# Design review of a helical minibinder against GreAB

The binder covered a patch of β-strands and adjoining loops on transcription elongation factor GreAB from Verrucomicrobiales. This surface combined exposed leucine, valine and threonine side chains with accessible backbone groups and several acidic residues.

Target sequence: MDLAPAGKTRKASPIPMSFKAELLDHIRDQLEQQLNRLAQAARDAHAAATDPDAKAESKYDTRSLEASYLASGQARQVEEMTEALRLLKSFEPPDFEASDTVEPGALVEILDDDETQHFLLAPASGGLEVVLDGREVTLLTPSSRLYQSLLGASVGTTLPETGQLVTEIE

Starting binder sequence: SNGFFSDDMLDELRQNIFLLKKYARRLQAALDEYEAGEEGGEERFAEALETFVAVARQVIEDFIAQN

Modelled complex:
Amino acid sequence: MDLAPAGKTRKASPIPMSFKAELLDHIRDQLEQQLNRLAQAARDAHAAATDPDAKAESKYDTRSLEASYLASGQARQVEEMTEALRLLKSFEPPDFEASDTVEPGALVEILDDDETQHFLLAPASGGLEVVLDGREVTLLTPSSRLYQSLLGASVGTTLPETGQLVTEIE
Amino acid sequence: SNGFFSDDMLDELRQNIFLLKKYARRLQAALDEYEAGEEGGEERFAEALETFVAVARQVIEDFIAQN
């Protein structure tokens, strides 16, 4: 037990991942699963659209045209989700302390009339909601007004447009 | 003119008190760790103190600016 085998095996060092690191892994896994399902659906639709047996046996047969339209819409969705996943995989947000100001990559807790909400300032997938360890986190992107209003805020800042109070930055 | 404290001011104050209590409890916990001799406790206490001061300053500044 004293020596690891040559190569890839090391003595385990149980340094716990931060919640934010676990959250990012969870988001990436969820998107990858969604992308795999969407990509399979797009491949199926493409096969239907290009099947010689199903292709227009009369010049007014609309089944191949409908399949082709669906396939191109799903292919576009696949491309968009692939780019979102790429952005999230290359995303390496810093860990923030409560004394920091909000910057891209921050996980922010907001209090609004006794309700606590959590937002991740992310490069993609705005509006995505994920739950990890009982905490629901909503992704925000720069196109969001809330994202823009949070930039530069500190713990203790009340957002002027909404009255929401920033209570944590991670 | 009626009432010295508006409902909006009281709601803001309640939220600020909640926030200050949150960070005060963290500061107390960090102090307890430091006094117990926990490894790294001095650094965590210094950080918790700095954070509490920063949060308190921000809360006070925003409250004054709005009222």

Every structure and every change in binding described here came from a computer prediction, and none was measured.

The binder had 67 residues, so all higher residue numbers below belong to the target. Its first helix presented Gln15, Phe18, Leu19, Lys22, Tyr23 and Arg26 to the site, while its second helix contributed Val55, Gln58 and Asp62. Each mutant was built on and compared with the template, meaning the best design up to that point.

## The central face of the first helix

L19D came out behind the starting design in the prediction. The binder's Leu19 had rested against target Val155, Leu165 and Thr167, and with aspartate there the binder had no reliable placement. The likely cause was the cost of stripping water from a charged group on a largely nonpolar patch.

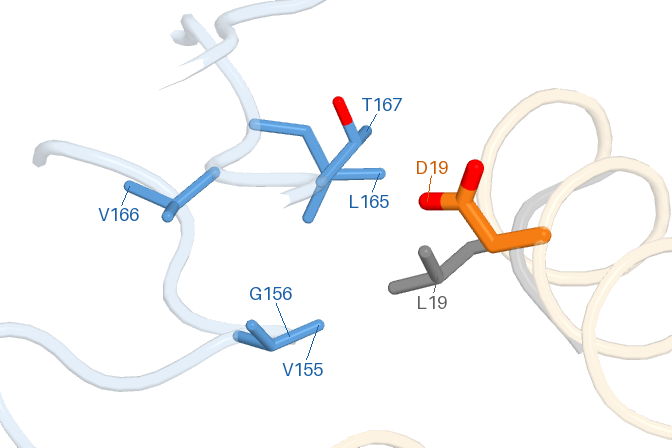
L19D is overlaid on the template's pose near target Val155, Leu165 and Thr167, with the old side chain gray, the new one orange and target residues blue. These views use one predicted model apiece and draw its polar contacts as dashes; the description keeps to bonds found in a majority of the models.

The paired replacements Q15A and V59I gave a predicted loss. Gln15 had lain against target Leu111, whereas Val59, on the second helix, only grazed Gly156. The mutant's position on the target was uncertain. Alanine may have been too short to cover Leu111, but its effect could not be separated from that of the bulkier isoleucine.

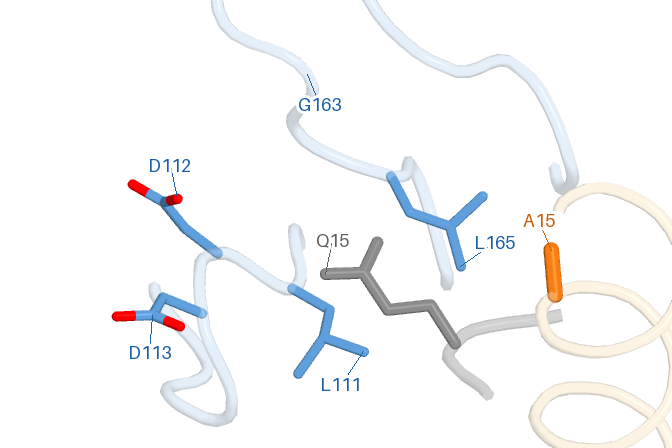
Q15A is shown beside target Leu111, Asp113, Gly163 and Leu165.

The Y23L mutant was predicted to bind more weakly. Tyr23 had touched target Ala98 and Val155 while hydrogen bonding to Glu168 and the backbone of Thr167. A leucine side chain is hydrophobic but cannot make those bonds, which may explain why no convincing complex emerged. The starting design remained the template.

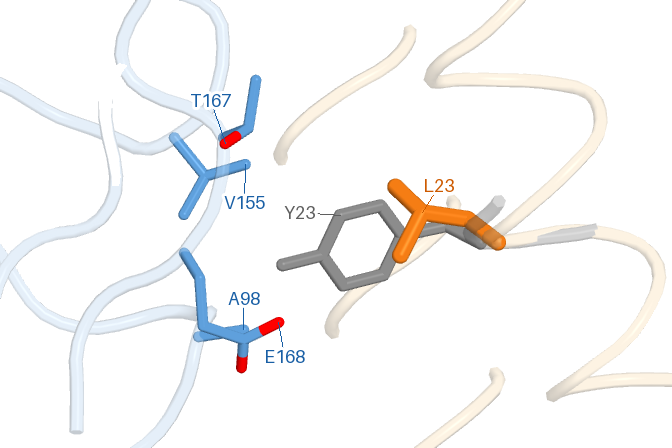
Y23L is superimposed on the template's pose among target Ala98, Val155, Thr167 and Glu168.

## The rim near target Asp113 and Thr158

D11R produced a large predicted gain. Asp11, on the first helix, had made no lasting contact with the target. Arg11 formed salt bridges with Asp112 and Asp113, lay against Asp113 and Gly163, and hydrogen bonded to the backbone of Thr162. The binder's Gln15 also gained hydrogen bonds to the backbone of Asp113 and Gly163.

Exchanging a short acid for a long, positive side chain apparently supplied both the charge and the reach that this acidic corner called for. This mutant became the template.

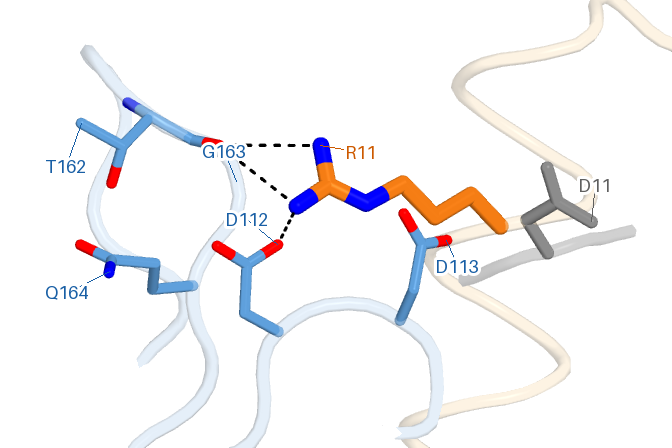
D11R is shown with target Asp112, Asp113, Thr162 and Gly163.

On the second helix, D62L fell behind in the prediction and was dropped. Asp62 had hydrogen bonded to the backbone of target Thr158, while leucine found no steady partner. Elsewhere, Tyr23 lost its bond to Glu168, Val55 left Val155, and Gln58 left Ser154. New packing of Phe18 against Thr167, and of Lys22 against Thr167 and Glu168, evidently did not compensate. Asp62 may have helped hold the second helix in position.

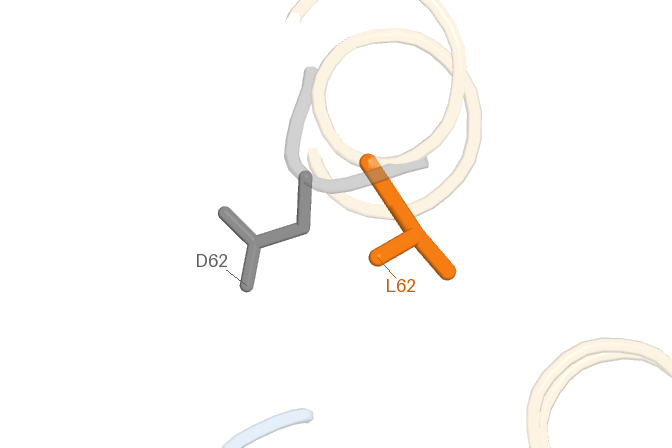
D62L is shown with the template laid onto the mutant's pose and no target residue near enough to draw.

## The strand edge at target Thr167 and Glu168

Y23L, now made on the Arg11 template, brought a large predicted loss. Tyrosine had still spanned target Ala98, Val155, Thr167 and Glu168, and the leucine mutant could not be placed with confidence. The arginine farther along the helix did not appear able to substitute for those interactions.

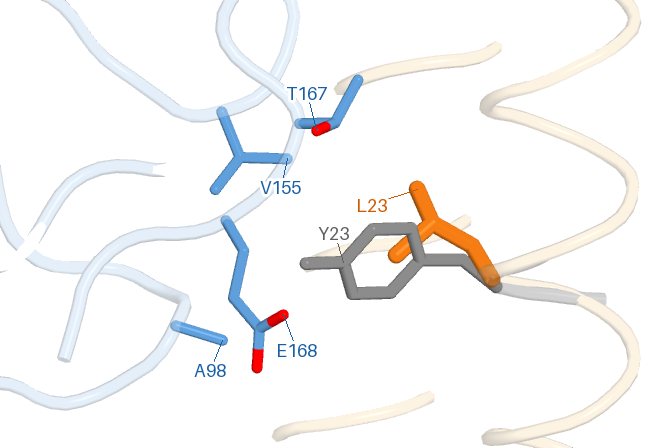
Y23L is shown facing target Ala98, Val155, Thr167 and Glu168.

With Y23K and T51L together, the binder came out far behind in the prediction. Thr51, on the second helix, had only brushed target Ala98, which Tyr23 also contacted. Lysine could in principle pair with Glu168, yet no dependable binding arrangement appeared. Losing the flat, rigid ring was a plausible cause, although the larger side chain at position 51 may have contributed.

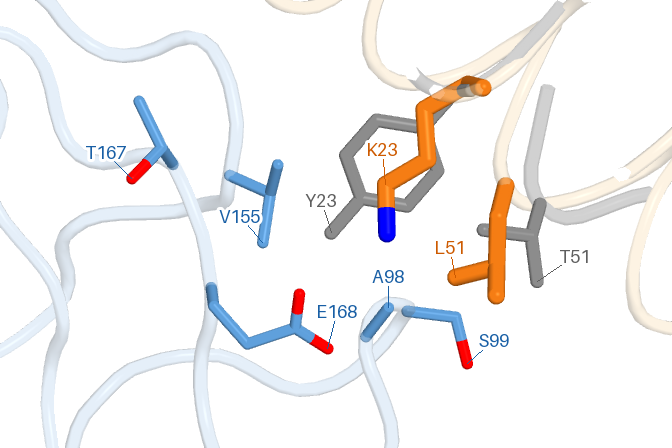
Y23K and T51L are overlaid on the template's pose near target Ala98, Ser99, Val155, Thr167 and Glu168.

The mutant combining Y23L and D62N was predicted to bind much more weakly. Leu23 kept none of tyrosine's steady contacts, Asn62 did not retain the bond to the backbone of target Thr158, and Gln58 lost its packing against Ser154. Because Y23L alone had already caused a large loss, this said little about asparagine itself. The template still carried D11R alone.

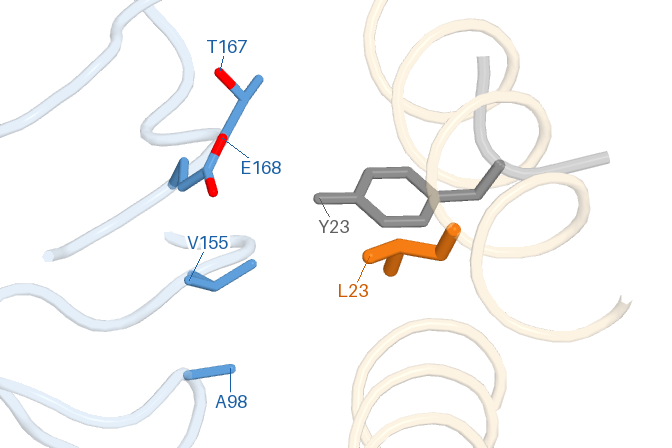
The Y23L replacement of the Y23L and D62N mutant is shown with target Ala98, Val155, Thr167 and Glu168.

## The nonpolar surface at target Leu111 and Val155

F18T came out ahead in the prediction and joined D11R in the template. Both the old phenylalanine and the new threonine leaned on target Leu111, so this first-helix contact did not require a ring. Arg11 switched its backbone hydrogen bond from Thr162 to Gly163, Tyr23 lost contact with Ala98, and the binder's Glu47 no longer sat close to the like-charged Glu97. The smaller side chain may have let the helix settle differently, but the contacts gave no clear explanation.

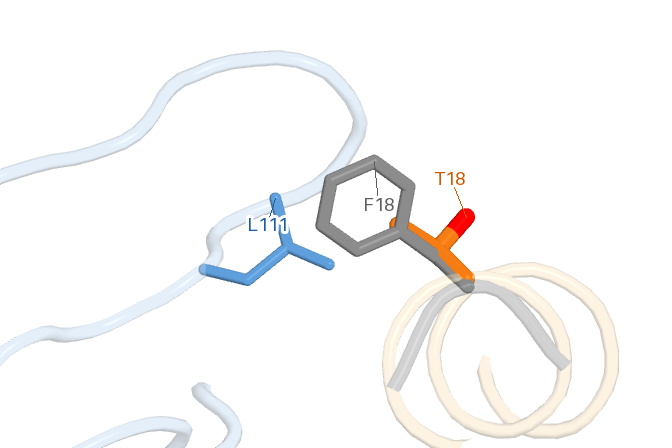
F18T is shown next to target Leu111.

A large predicted loss followed the replacements L19A and Y23H. In the template, Leu19 and Tyr23 both rested on target Val155 and engaged Thr167, while the mutant had no well-defined position. Alanine offers much less nonpolar surface than leucine, and histidine has a shorter reach than tyrosine, so either or both could have been responsible.

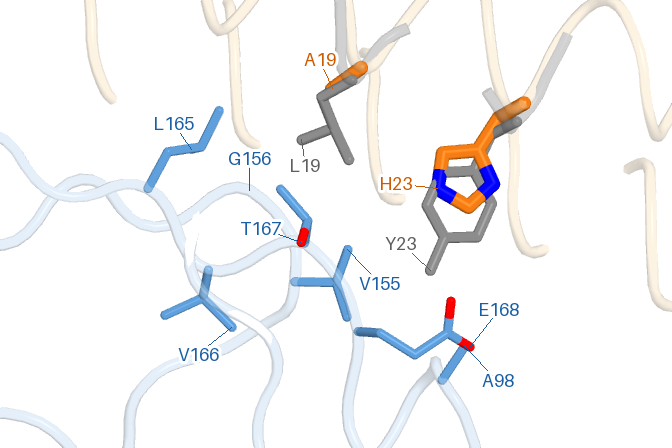
L19A and Y23H are laid onto the template's pose beside target Ala98, Val155, Leu165, Thr167 and Glu168.

## The loop at target Glu97

E47K left predicted binding essentially unchanged and was not carried forward. Glu47, on the second helix, had no persistent target contact in this template, whereas Lys47 formed a salt bridge with Glu97. Tyr23 regained Ala98, and Gln15 lost packing against Asp113. A peripheral salt bridge competes with water, which may be why this one brought no net benefit.

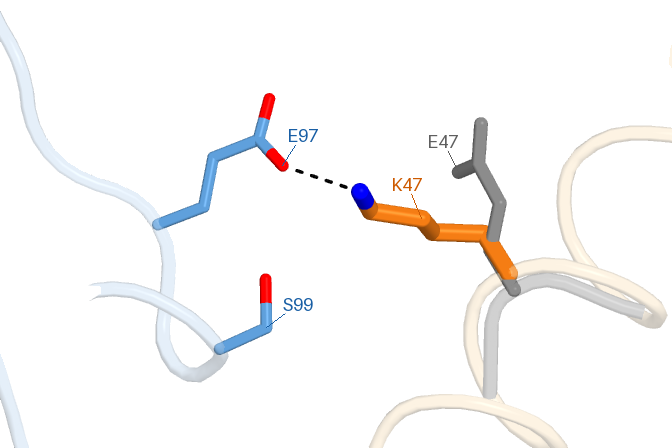
E47K is shown with target Glu97 and Ser99.

## Along the first helix from position 11 to 23

Together, R11N and L19N put the binder far behind in the prediction. Arg11 had paired with target Asp112 and Asp113, and Leu19 had covered Val155, Leu165 and Thr167. Short, neutral and polar, asparagine seemed ill suited to either role, and the modelled complex was unreliable. The share due to each replacement remained unknown.

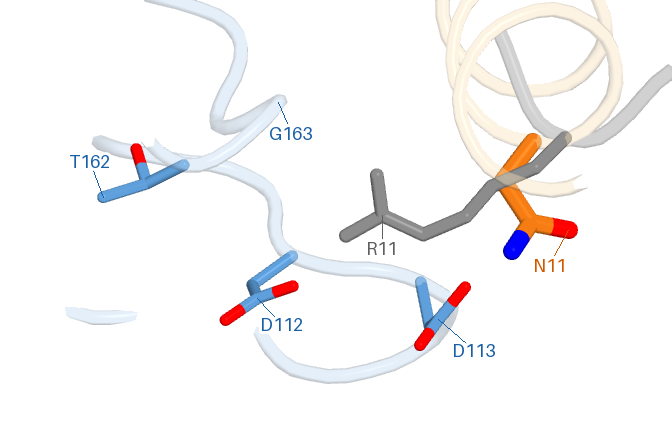
The R11N replacement is overlaid on the template's pose near target Asp112, Asp113, Thr162 and Gly163.

The L19K mutant was predicted to bind far more weakly. Leucine's packing against target Val155, Leu165 and Thr167 gave way to an uncertain placement of the whole binder. Since aspartate had also lost ground here, the patch appeared to disfavor charge of either sign, despite the acidic residues elsewhere in the site.

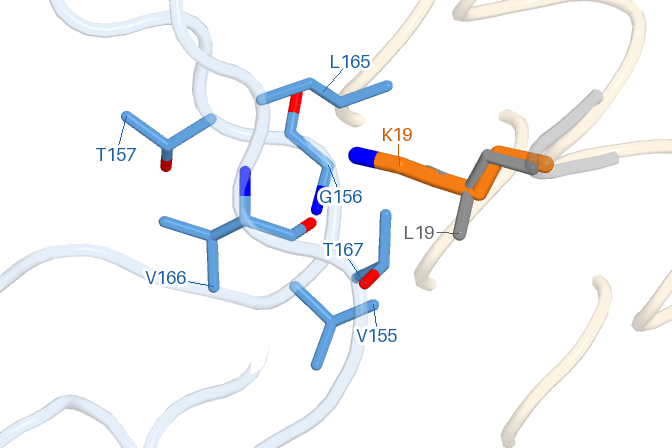
L19K is superimposed on the template's pose by target Val155, Leu165 and Thr167.

On the template carrying Arg11 and Thr18, Y23L again gave a large predicted loss, with no trustworthy docking arrangement. Here tyrosine had no longer been touching target Ala98. Its value therefore probably lay in the contact with Val155 and the hydrogen bonds to Glu168 and the Thr167 backbone.

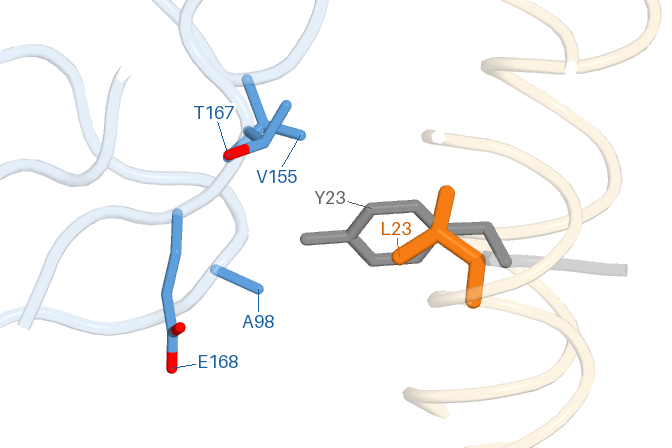
Y23L is shown amid target Ala98, Val155, Thr167 and Glu168.

## The body of the second helix

A56P came out behind in the prediction and was set aside. Neither alanine nor proline made steady contact with the target, but Lys22, on the other helix, lost its hydrogen bond to the backbone of target Thr167. Proline lacks the amide hydrogen used in helical bonding, so it may have distorted the binder and disturbed the interface indirectly.

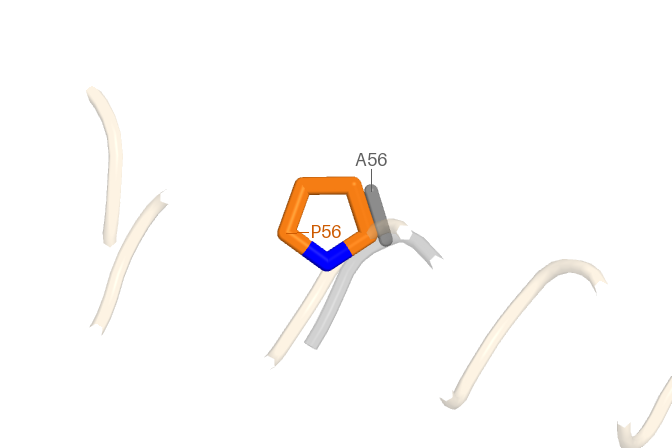
A56P is shown with no target residue close enough to draw.

## The start of the first helix and target Thr158

With D8R and E12Q, the binder was predicted to bind more tightly, and both replacements were kept. Position 8 had no steady target contact before or after. Glu12 had only skimmed target Thr158, whereas Gln12 packed against it and hydrogen bonded to it. Gln58 gained a hydrogen bond to Thr157, Arg11 moved its backbone bond from Gly163 back to Thr162, and Glu47 again approached Glu97.

The new contacts made Gln12 a plausible contributor. However, both replacements also made the binder less negative against an acidic site, and neither was tested alone.

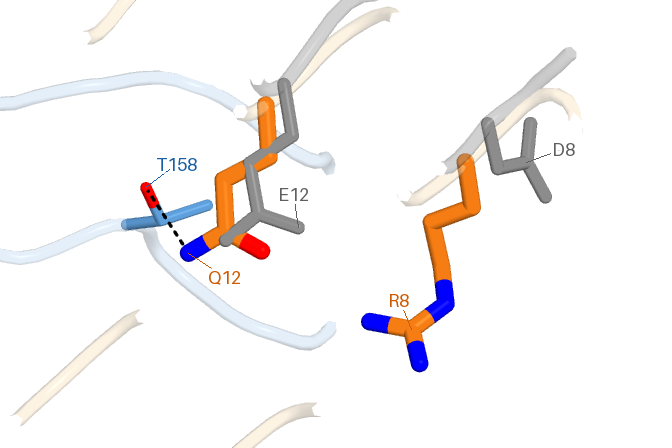
E12Q and D8R are shown with target Thr158.

## The whole interface

The best design carried D8R, D11R, E12Q and F18T, and it came out far ahead of the starting design in the prediction, with a confidently modelled interface.

Final binder sequence: SNGFFSDRMLRQLRQNITLLKKYARRLQAALDEYEAGEEGGEERFAEALETFVAVARQVIEDFIAQN

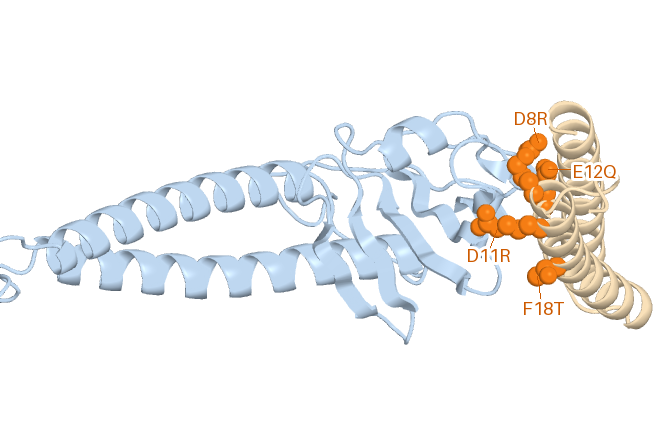
The final complex is shown with the target pale blue, the binder pale orange and the side chains that differ from the start as orange spheres.

The predictions favored a hydrophobic leucine at binder position 19, over target Val155, Leu165 and Thr167, and a tyrosine at 23 that could both pack and hydrogen bond at the strand edge. Arginine at 11, facing Asp112 and Asp113, gave the largest gain from a single replacement. Threonine was preferred to phenylalanine at 18, aspartate to leucine at 62, and Arg8 with Gln12 to the original pair of acids. Gln15 also appeared worth keeping, although it was only replaced alongside another residue. Lys22 paired with Glu109 and Glu168, and Arg26 with Glu168, but neither binder position was varied.

The predictions argued against charge at position 19, removal of the tyrosine at 23 and proline at 56, and they were indifferent to an added salt bridge with Glu97. Overall, they favored intact helices presenting a nonpolar center, with hydrogen bonds to the target's exposed backbone and a long, positive side chain reaching Asp112 and Asp113.